Engineer: One tryptophan stands out on this target, the only one in the sequence shown, and it sits among acidic and basic helix residues. The target is a helix-turn-helix transcriptional regulator from Rhizobium meliloti, possibly just one domain of it.
Target sequence: MNQQDCIERLRMRPAPRTFGHYDHNYQTISERQKEIIWLLSTGKEHQDIAEMLGICLMTVTRHLQRAKNATGCPTTTALIAHCLRRGIIQ
The binder is an antibody Fv, and this is the starting baseline.
Starting VH and VL: VH: EVQLVESGGVVVQPGGSLRLSCAASGFTLSRYTMSWVRQAPGKGLEWVSLISQVLNSKYYADSVKGRFTISRDNSKNSLYLQMSSLRAEDTALYYCASGGVYRSGGRKYRMDVWGKGTTVTVSS VL: DIQMTQSPSSLSASVGDRVTITCQASQVVIIDVNWYQQKPGKAPKLLIYDASNLQTGVPSRFSGSGSGTDFTFTISSLQPEDIATYYCQQKDDEPRTFGPGTKVDIK

Here is the predicted structure of the unmutated complex.
Amino acid sequence: MNQQDCIERLRMRPAPRTFGHYDHNYQTISERQKEIIWLLSTGKEHQDIAEMLGICLMTVTRHLQRAKNATGCPTTTALIAHCLRRGIIQ
Amino acid sequence: EVQLVESGGVVVQPGGSLRLSCAASGFTLSRYTMSWVRQAPGKGLEWVSLISQVLNSKYYADSVKGRFTISRDNSKNSLYLQMSSLRAEDTALYYCASGGVYRSGGRKYRMDVWGKGTTVTVSS
Amino acid sequence: DIQMTQSPSSLSASVGDRVTITCQASQVVIIDVNWYQQKPGKAPKLLIYDASNLQTGVPSRFSGSGSGTDFTFTISSLQPEDIATYYCQQKDDEPRTFGPGTKVDIK
């Protein structure tokens, strides 16, 4: 899934389905993930973020991968853009 | 000297409300992740809540979500835990704790500051 | 939520003995595990952070190892002042769950 497909899917989010199951790529992201994404949007690097949050670098990366999976965003750039356009971060 | 001092623990009835306070001295509380950790009599440690220095994000254990609210007042250098709908299982010693990393002399250090705790008893 | 288990729940050992405590996470936590010491009537104290790093001011007889889900805490030579309960805690994700604790006594 390319960046444009991710953006379009997320901007055009449909009403909740009646199936009773969400695709995990449409789940809400966690408060920790929002903090990491917000810090990235201010220009912080992954190592700086790890230090600020008191977690290891690999954990920062894993939180970001989980957020990409939950939103269907293929890249961190797409993830940041998604979160800004949807008002998830400001 | 860095210090955290909790206060506000008392005996309350089930369903009651209570606000715990934690005053910090010797450091600026808003620069660090702040937590509440509780310990029921004879039991282990249970993480309760955390407020992050980033976006002031607030996190709660499932056992307290919707009933407890963490907050801080930077002007008073203090952390709070507003508790409502109290239950017998909330009876515990409540600790305030600071975590995160600080720098001194170009080196990184782990913050590990705990108060002595304040006791909350929820009893009929 | 990530569950943390500890083994053993309690132990008694002689001064000078090597003591080993294990902790297991229900999910991968990489290395985001802390070890705390709590002496009777006192607040917890951080001994080991990020699985294997010794906190400033902590004696070198304390050590930690492990990654993923399995973690080990070791006291190389037990001293009388090490009577305490020891807790692991994961900080990989919220809530930052503690293990149930391991009570260490002297014979």
How does it sit on the site?

Analyst: The tryptophan is W38. Residues without a prefix are the target's; H: and L: mark the binder's chains, each numbered straight through. In the modelled pose, CDR-H2 covers E31, R32, E35, W38 and L39, CDR-H3 reaches E51, and the light chain holds the turn at G54 to C56 and the helix after it. All of this is computed, not measured: each effect I describe rests on how a structure prediction model scores the interface, and whether any design really binds is unknown.

Engineer: Start in CDR-H2, with H:S57→K. What does the serine do, and how does lysine compare?

Analyst: H:S57 hydrogen-bonds to E35 and packs against it. With lysine, computed binding goes down. The model does not settle on a reliable position for H:K57, so no new contacts can be read. Its charge should suit E35, so the likelier problem is the bulk of the longer side chain. The baseline stays.

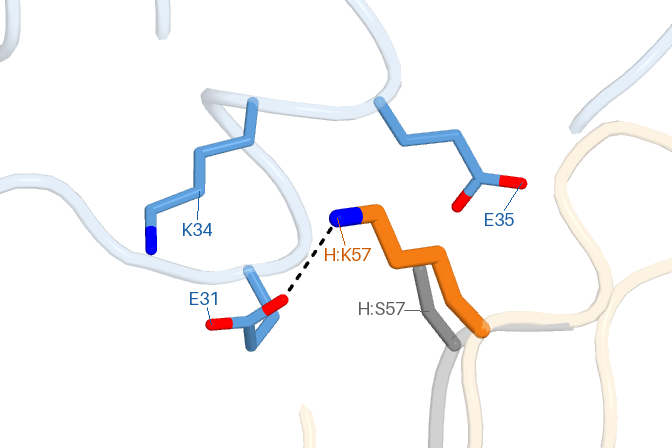
H:S57→K beside target residues E31, K34 and E35, with the old side chain in gray, the new one in orange and the target in blue. Dashes in these pictures mark polar contacts in a single prediction; the text goes by what most predictions agree on, which may be fewer bonds.

Engineer: Next is a triple mutant: H:L55→P, H:S57→T and L:D92→P.

Analyst: H:L55 packs on E35 and W38, and H:S57 has its E35 contacts. L:D92, in CDR-L3, hydrogen-bonds to T59, forms a salt bridge with R62, and has a backbone hydrogen bond to H63. Computed binding holds about level, so the baseline is unchanged. H:P55 keeps only W38, H:T57 still packs on E35 but loses the hydrogen bond, and L:P92 keeps only the backbone bond to H63. H:Q53 gains packing on M52, while L:I30 loses C56. The three effects may be small or may cancel; the contacts don't say which.

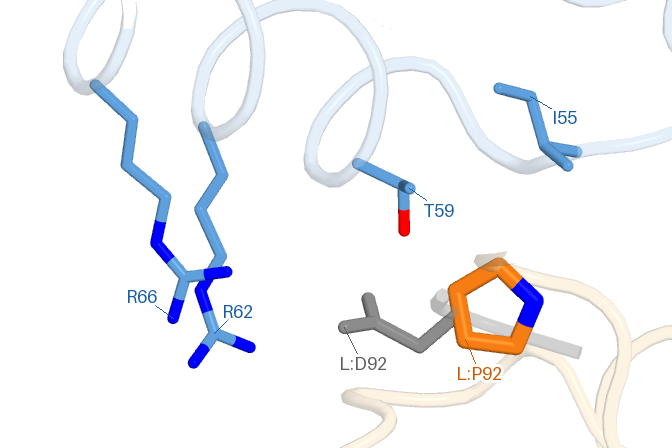
L:D92→P near target residues I55, T59, R62 and R66.

Engineer: And H:S52→T, also in CDR-H2?

Analyst: H:S52 hydrogen-bonds to E35. The threonine mutant sends computed binding down, and the baseline stands. H:T52 has no dependable placement in the model. Threonine keeps the hydroxyl, so the extra methyl group may be what crowds this spot.

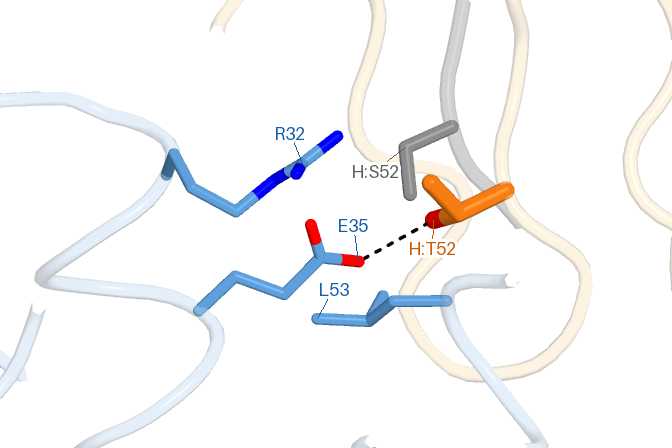
H:S52→T with target residues R32, E35 and L53.

Engineer: Another triple: H:V54→I, H:Y59→K and L:Q27→Y.

Analyst: H:V54 packs on E35, W38 and L39. H:Y59 packs on E31 and R32, and its side chain hydrogen-bonds to E35 and to the backbone of R32. L:Q27, in CDR-L1, has no steady target contact. Here computed binding goes down a long way, and none of the changes is kept. None of the new side chains is placed with confidence. Lysine gives up tyrosine's ring and puts a positive charge near R32, which may contribute, but the mutant cannot separate the three changes.

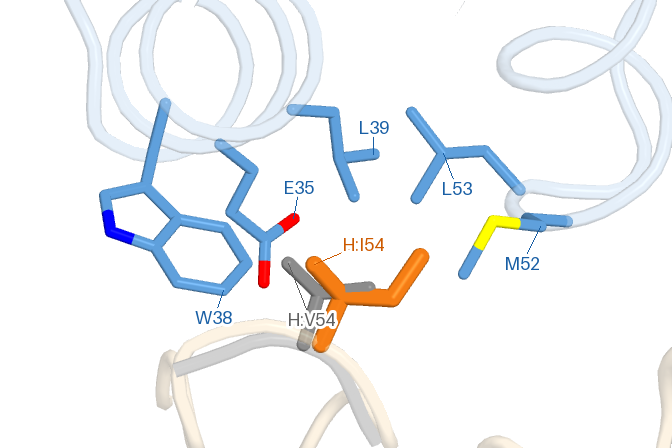
H:V54→I laid onto the earlier design's pose, with target residues E35, W38, L39, M52 and L53.

Engineer: Back to a single change, H:S57→R.

Analyst: The serine being replaced still has its hydrogen bond and packing on E35. Down goes computed binding, by a plain margin, and the baseline remains. The arginine's position is too uncertain to list contacts. As with lysine, a long side chain probably fits poorly here, even with a charge opposite to E35's.

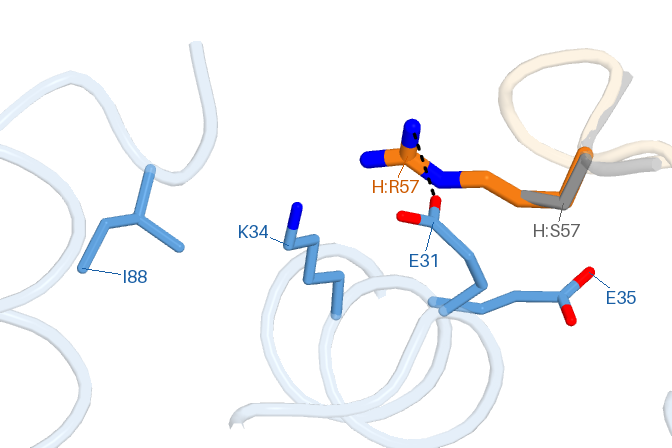
H:S57→R with target residues E31, K34, E35 and I88.

Engineer: In CDR-H1, what about H:T33→F?

Analyst: H:T33 makes no steady contact with the target. With phenylalanine, computed binding goes up by a large step, so H:F33 joins the baseline. The new ring packs on L53 and G54. H:S57 also gains a hydrogen bond and packing to E31, and L:I31 gains packing on M58, while the salt bridge from H:R103 to E51 drops out of the pose. The likely reason is that a large aromatic side chain covers greasy surface at L53 that threonine leaves open.

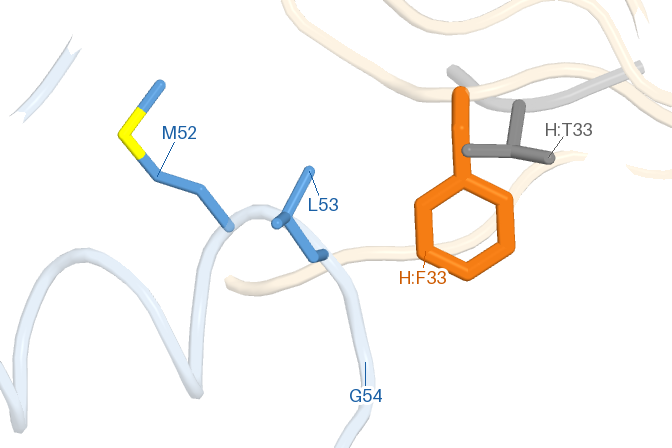
H:T33→F with target residues M52, L53 and G54.

Engineer: On that baseline, take H:S57→D together with L:R96→Q.

Analyst: H:S57 now hydrogen-bonds to and packs on both E31 and E35. L:R96, in CDR-L3, lies close to the like-charged R32 but hydrogen-bonds to the backbone of L53. The double mutant drives computed binding sharply down, and the baseline keeps both old residues. Neither new side chain has a trustworthy position. Aspartate would bring a negative charge up to two glutamates, a plausible source of repulsion, though the share due to L:Q96 is unknown.

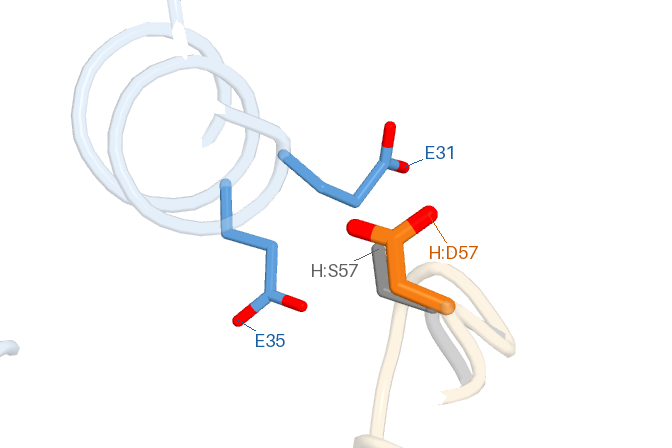
H:S57→D laid onto the earlier design's pose, with target residues E31 and E35.

Engineer: Now H:L55→F with H:Y59→V.

Analyst: H:L55 packs on K34, E35 and W38. H:Y59 still packs on E31 and R32 and hydrogen-bonds to E35 and to the backbone of R32. Again there is a large move: computed binding goes down, and the baseline is kept. The model gives no firm contacts for either replacement. Valine cannot make tyrosine's side-chain hydrogen bonds, which may explain part of the drop, but the pair hides how much belongs to H:F55.

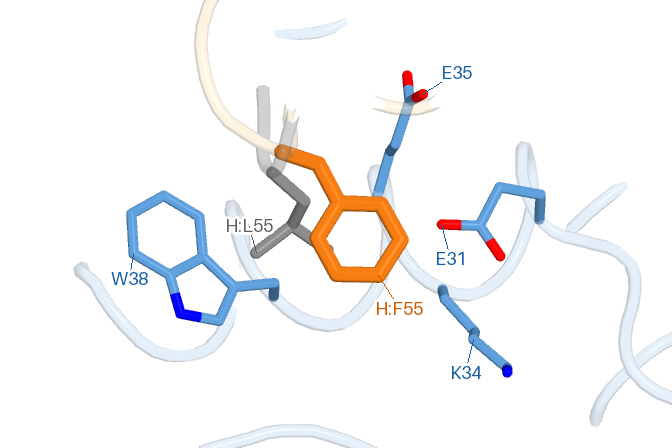
H:L55→F laid onto the earlier design's pose, with target residues E31, K34, E35 and W38.

Engineer: Try H:V54→I by itself.

Analyst: The valine packs on E35, W38 and L39. Alone, the isoleucine makes computed binding go down, so valine stays in the baseline. H:I54 packs on W38 and M52 instead, and H:S57 no longer packs on E31. The slightly larger side chain seems to settle differently, trading away contacts with E35 and L39.

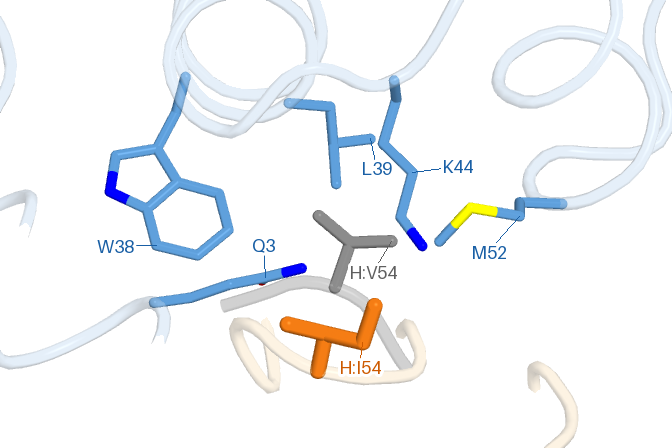
H:V54→I in the new pose with the old binder laid onto it, and target residues Q3, W38, L39, K44 and M52.

Engineer: What about H:S104→I, out on CDR-H3?

Analyst: H:S104 has no steady target contact. Computed binding is essentially unmoved, and the serine stays in the baseline. H:I104 touches nothing steadily either, so the likely reading is that this position lies outside the working interface.

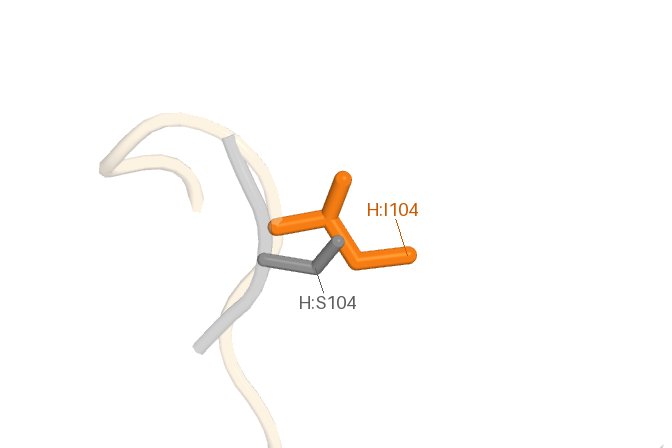
H:S104→I, with no target residue close enough to be drawn.

Engineer: Pair H:V54→I with L:D92→A.

Analyst: H:V54 has the same three packing partners, and L:D92 hydrogen-bonds to T59 and bridges to R62. Computed binding goes up plainly, and both changes enter the baseline. H:I54 again packs on W38 and M52. L:A92 keeps only a backbone hydrogen bond to H63. H:Y59 gains a hydrogen bond to the backbone of E31, while H:S57 loses E31 and L:I31 loses M58. Since H:V54→I alone does worse, the alanine appears to make the difference in this pairing. The contacts don't explain why giving up a salt bridge helps.

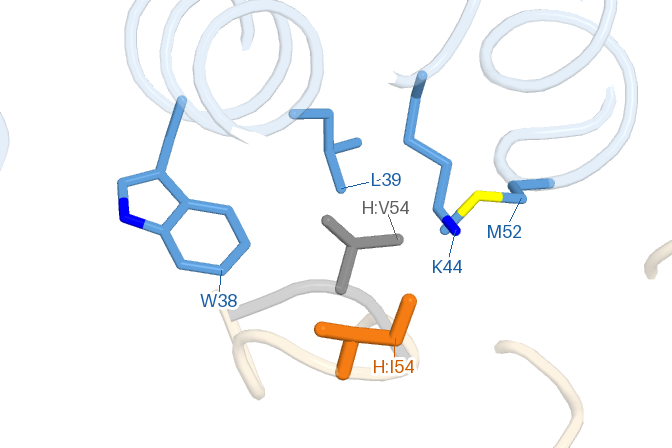
H:V54→I in the new pose with the old binder laid onto it, and target residues W38, L39, K44 and M52.

Engineer: Then H:V101→T with L:I30→F.

Analyst: H:V101, in CDR-H3, packs on E51. L:I30, in CDR-L1, packs on C56, M58 and R62. For this double mutant computed binding stays about where it was, and the baseline does not change. H:T101 has only a marginal touch on E51, while L:F30 keeps its partners and adds T59. H:I54 regains E35 and L39, and the backbone of H:L55 bonds to E35, but H:F33 loses G54, H:Q53 loses its packing on M52, and H:Y59 loses the backbone of E31. Gains and losses may roughly offset.

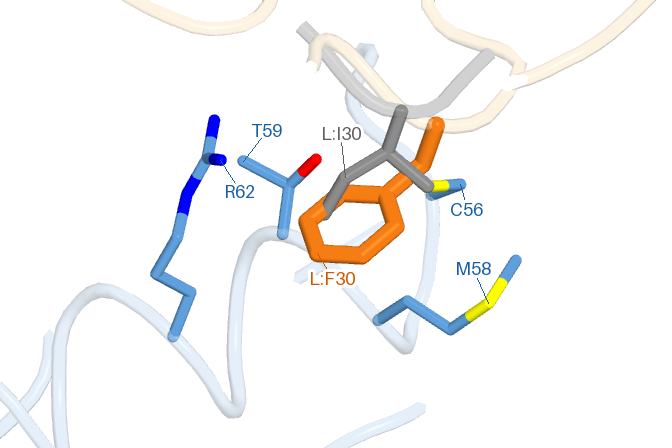
L:I30→F with target residues C56, M58, T59 and R62.

Engineer: Go back to the two heavy-chain positions, with H:F33→L and H:S57→G.

Analyst: H:F33 packs on L53 and G54, and H:S57 in this baseline has only a faint contact with E35. Computed binding goes down for the pair, and neither change is kept. H:L33 still packs on L53 but not G54, H:G57 has the same faint contact, and L:I30 loses R62. Losing the aromatic ring could be the cause, but the glycine cannot be ruled out.

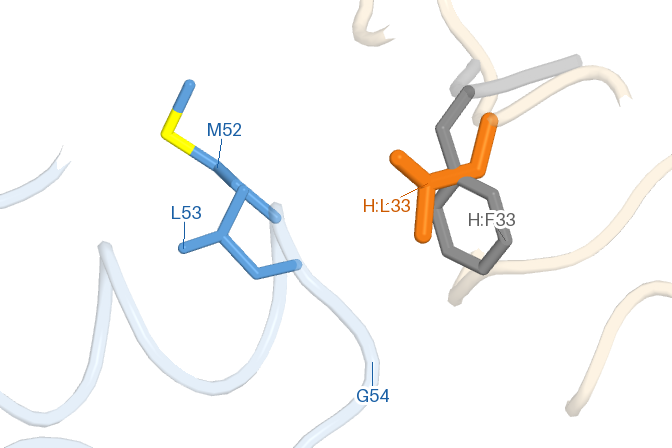
H:F33→L with target residues M52, L53 and G54.

Engineer: And H:S57→L alone?

Analyst: The serine's contact with E35 is still faint. Even so, leucine takes computed binding down by a large amount, and the baseline keeps serine. H:L57 does pack on E35, so more contact does not mean a better score here. A bulky, greasy side chain against a charged glutamate is a likely mismatch.

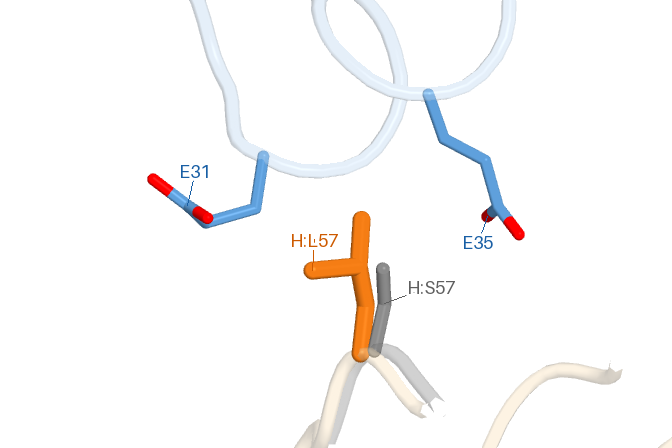
H:S57→L in the new pose with the old binder laid onto it, and target residues E31 and E35.

Engineer: Another triple: H:S52→Q, H:Y59→A and L:D32→E.

Analyst: H:S52 hydrogen-bonds to E35. H:Y59 packs on E31 and R32 and hydrogen-bonds to E35 and to the backbone of E31. L:D32 packs on I55 and C56 and hydrogen-bonds to T59 and to the backbone of C56. Computed binding goes far down, and the baseline keeps all three originals. None of the replacements has a clear position. Alanine removes the tyrosine's ring and hydroxyl together, a likely contributor, but the blame cannot be divided.

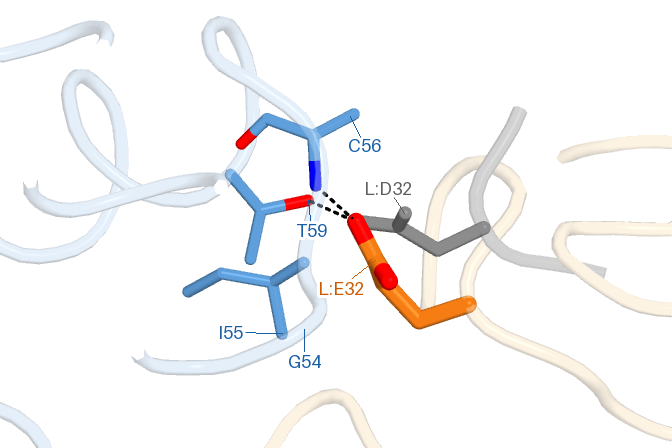
L:D32→E with target residues G54, I55, C56 and T59.

Engineer: Take H:Q53→Y with H:V101→T and L:I30→F.

Analyst: H:Q53 packs on M52 and hydrogen-bonds to its backbone. H:V101 packs on E51, and L:I30 on C56, M58 and R62. With all three, computed binding goes up plainly, and they join the baseline. H:Y53 keeps the hydrogen bond to M52's backbone, H:T101 packs on E51, and L:F30 adds T59. H:I54 now packs on E35, L39 and L53 but leaves M52, while H:F33 loses G54 and H:Y59 loses the backbone of E31. The other two changes without H:Y53 leave the score level, so the tyrosine seems to tip the balance in their company. Its aromatic bulk may help, though its own listed contacts don't show how.

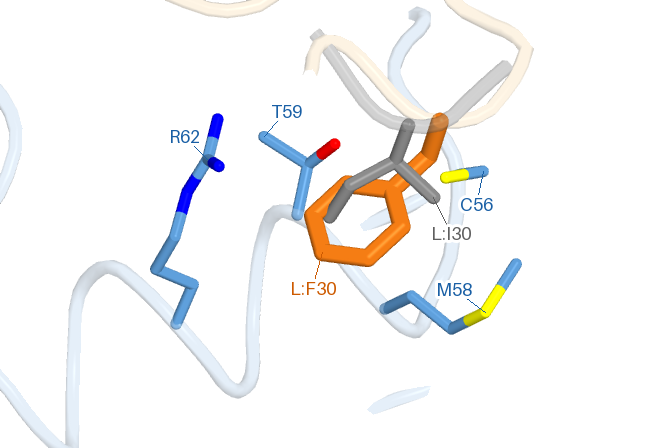
L:I30→F with target residues C56, M58, T59 and R62.

Engineer: Which design is best overall, and what does it carry?

Analyst: That last mutant is the best, with computed binding far above the start. It carries H:T33→F, H:Q53→Y, H:V54→I, H:V101→T, L:I30→F and L:D92→A.
Final VH and VL: VH: EVQLVESGGVVVQPGGSLRLSCAASGFTLSRYFMSWVRQAPGKGLEWVSLISYILNSKYYADSVKGRFTISRDNSKNSLYLQMSSLRAEDTALYYCASGGTYRSGGRKYRMDVWGKGTTVTVSS VL: DIQMTQSPSSLSASVGDRVTITCQASQVVFIDVNWYQQKPGKAPKLLIYDASNLQTGVPSRFSGSGSGTDFTFTISSLQPEDIATYYCQQKADEPRTFGPGTKVDIK

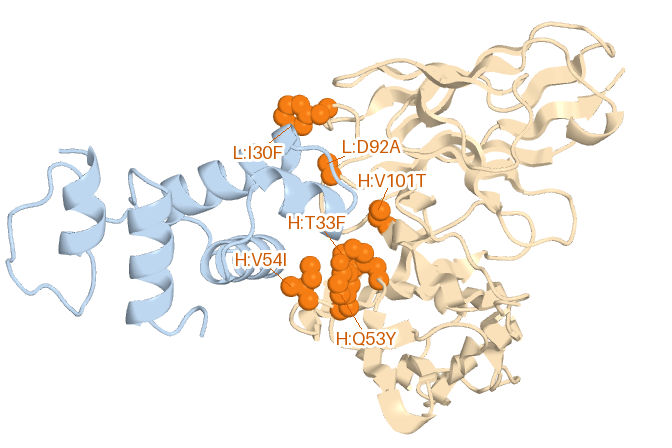
The whole final complex, target in pale blue and binder in pale orange, with the side chains that differ from the start as orange spheres.

Engineer: So what does this target want from a binder?

Analyst: The predictions favor an aromatic side chain at H:33, against L53; that is the clearest single gain. Around E35 they favor small hydroxyl side chains. At H:52, serine beats even threonine. At H:57, lysine, arginine and leucine all lose on their own, so bulk is best avoided; aspartate also does badly, though only tested in a pair, and threonine is tolerated in a mixed mutant.

Over W38 and L39, H:54 and H:55 supply greasy packing. Isoleucine at H:54 pays off only alongside other changes, and the case for leucine at H:55 is untested alone. H:53 favors tyrosine, at least with its two companions. Keeping tyrosine at H:59 looks wise, since every mutant that removes it falls far, but always with other changes.

On the light chain, phenylalanine at L:30 is acceptable rather than proven helpful, L:32 is safest left as aspartate, and L:92 seems to prefer small and neutral to acidic. The charge pairs of L:D93 with R66, L:E94 with R32 and H:R103 with E51 suit the site on paper, but no mutant tests them. H:104 offers little to gain. The broader lesson is to match size and charge at each spot, because an added contact or a lost salt bridge does not by itself predict the result.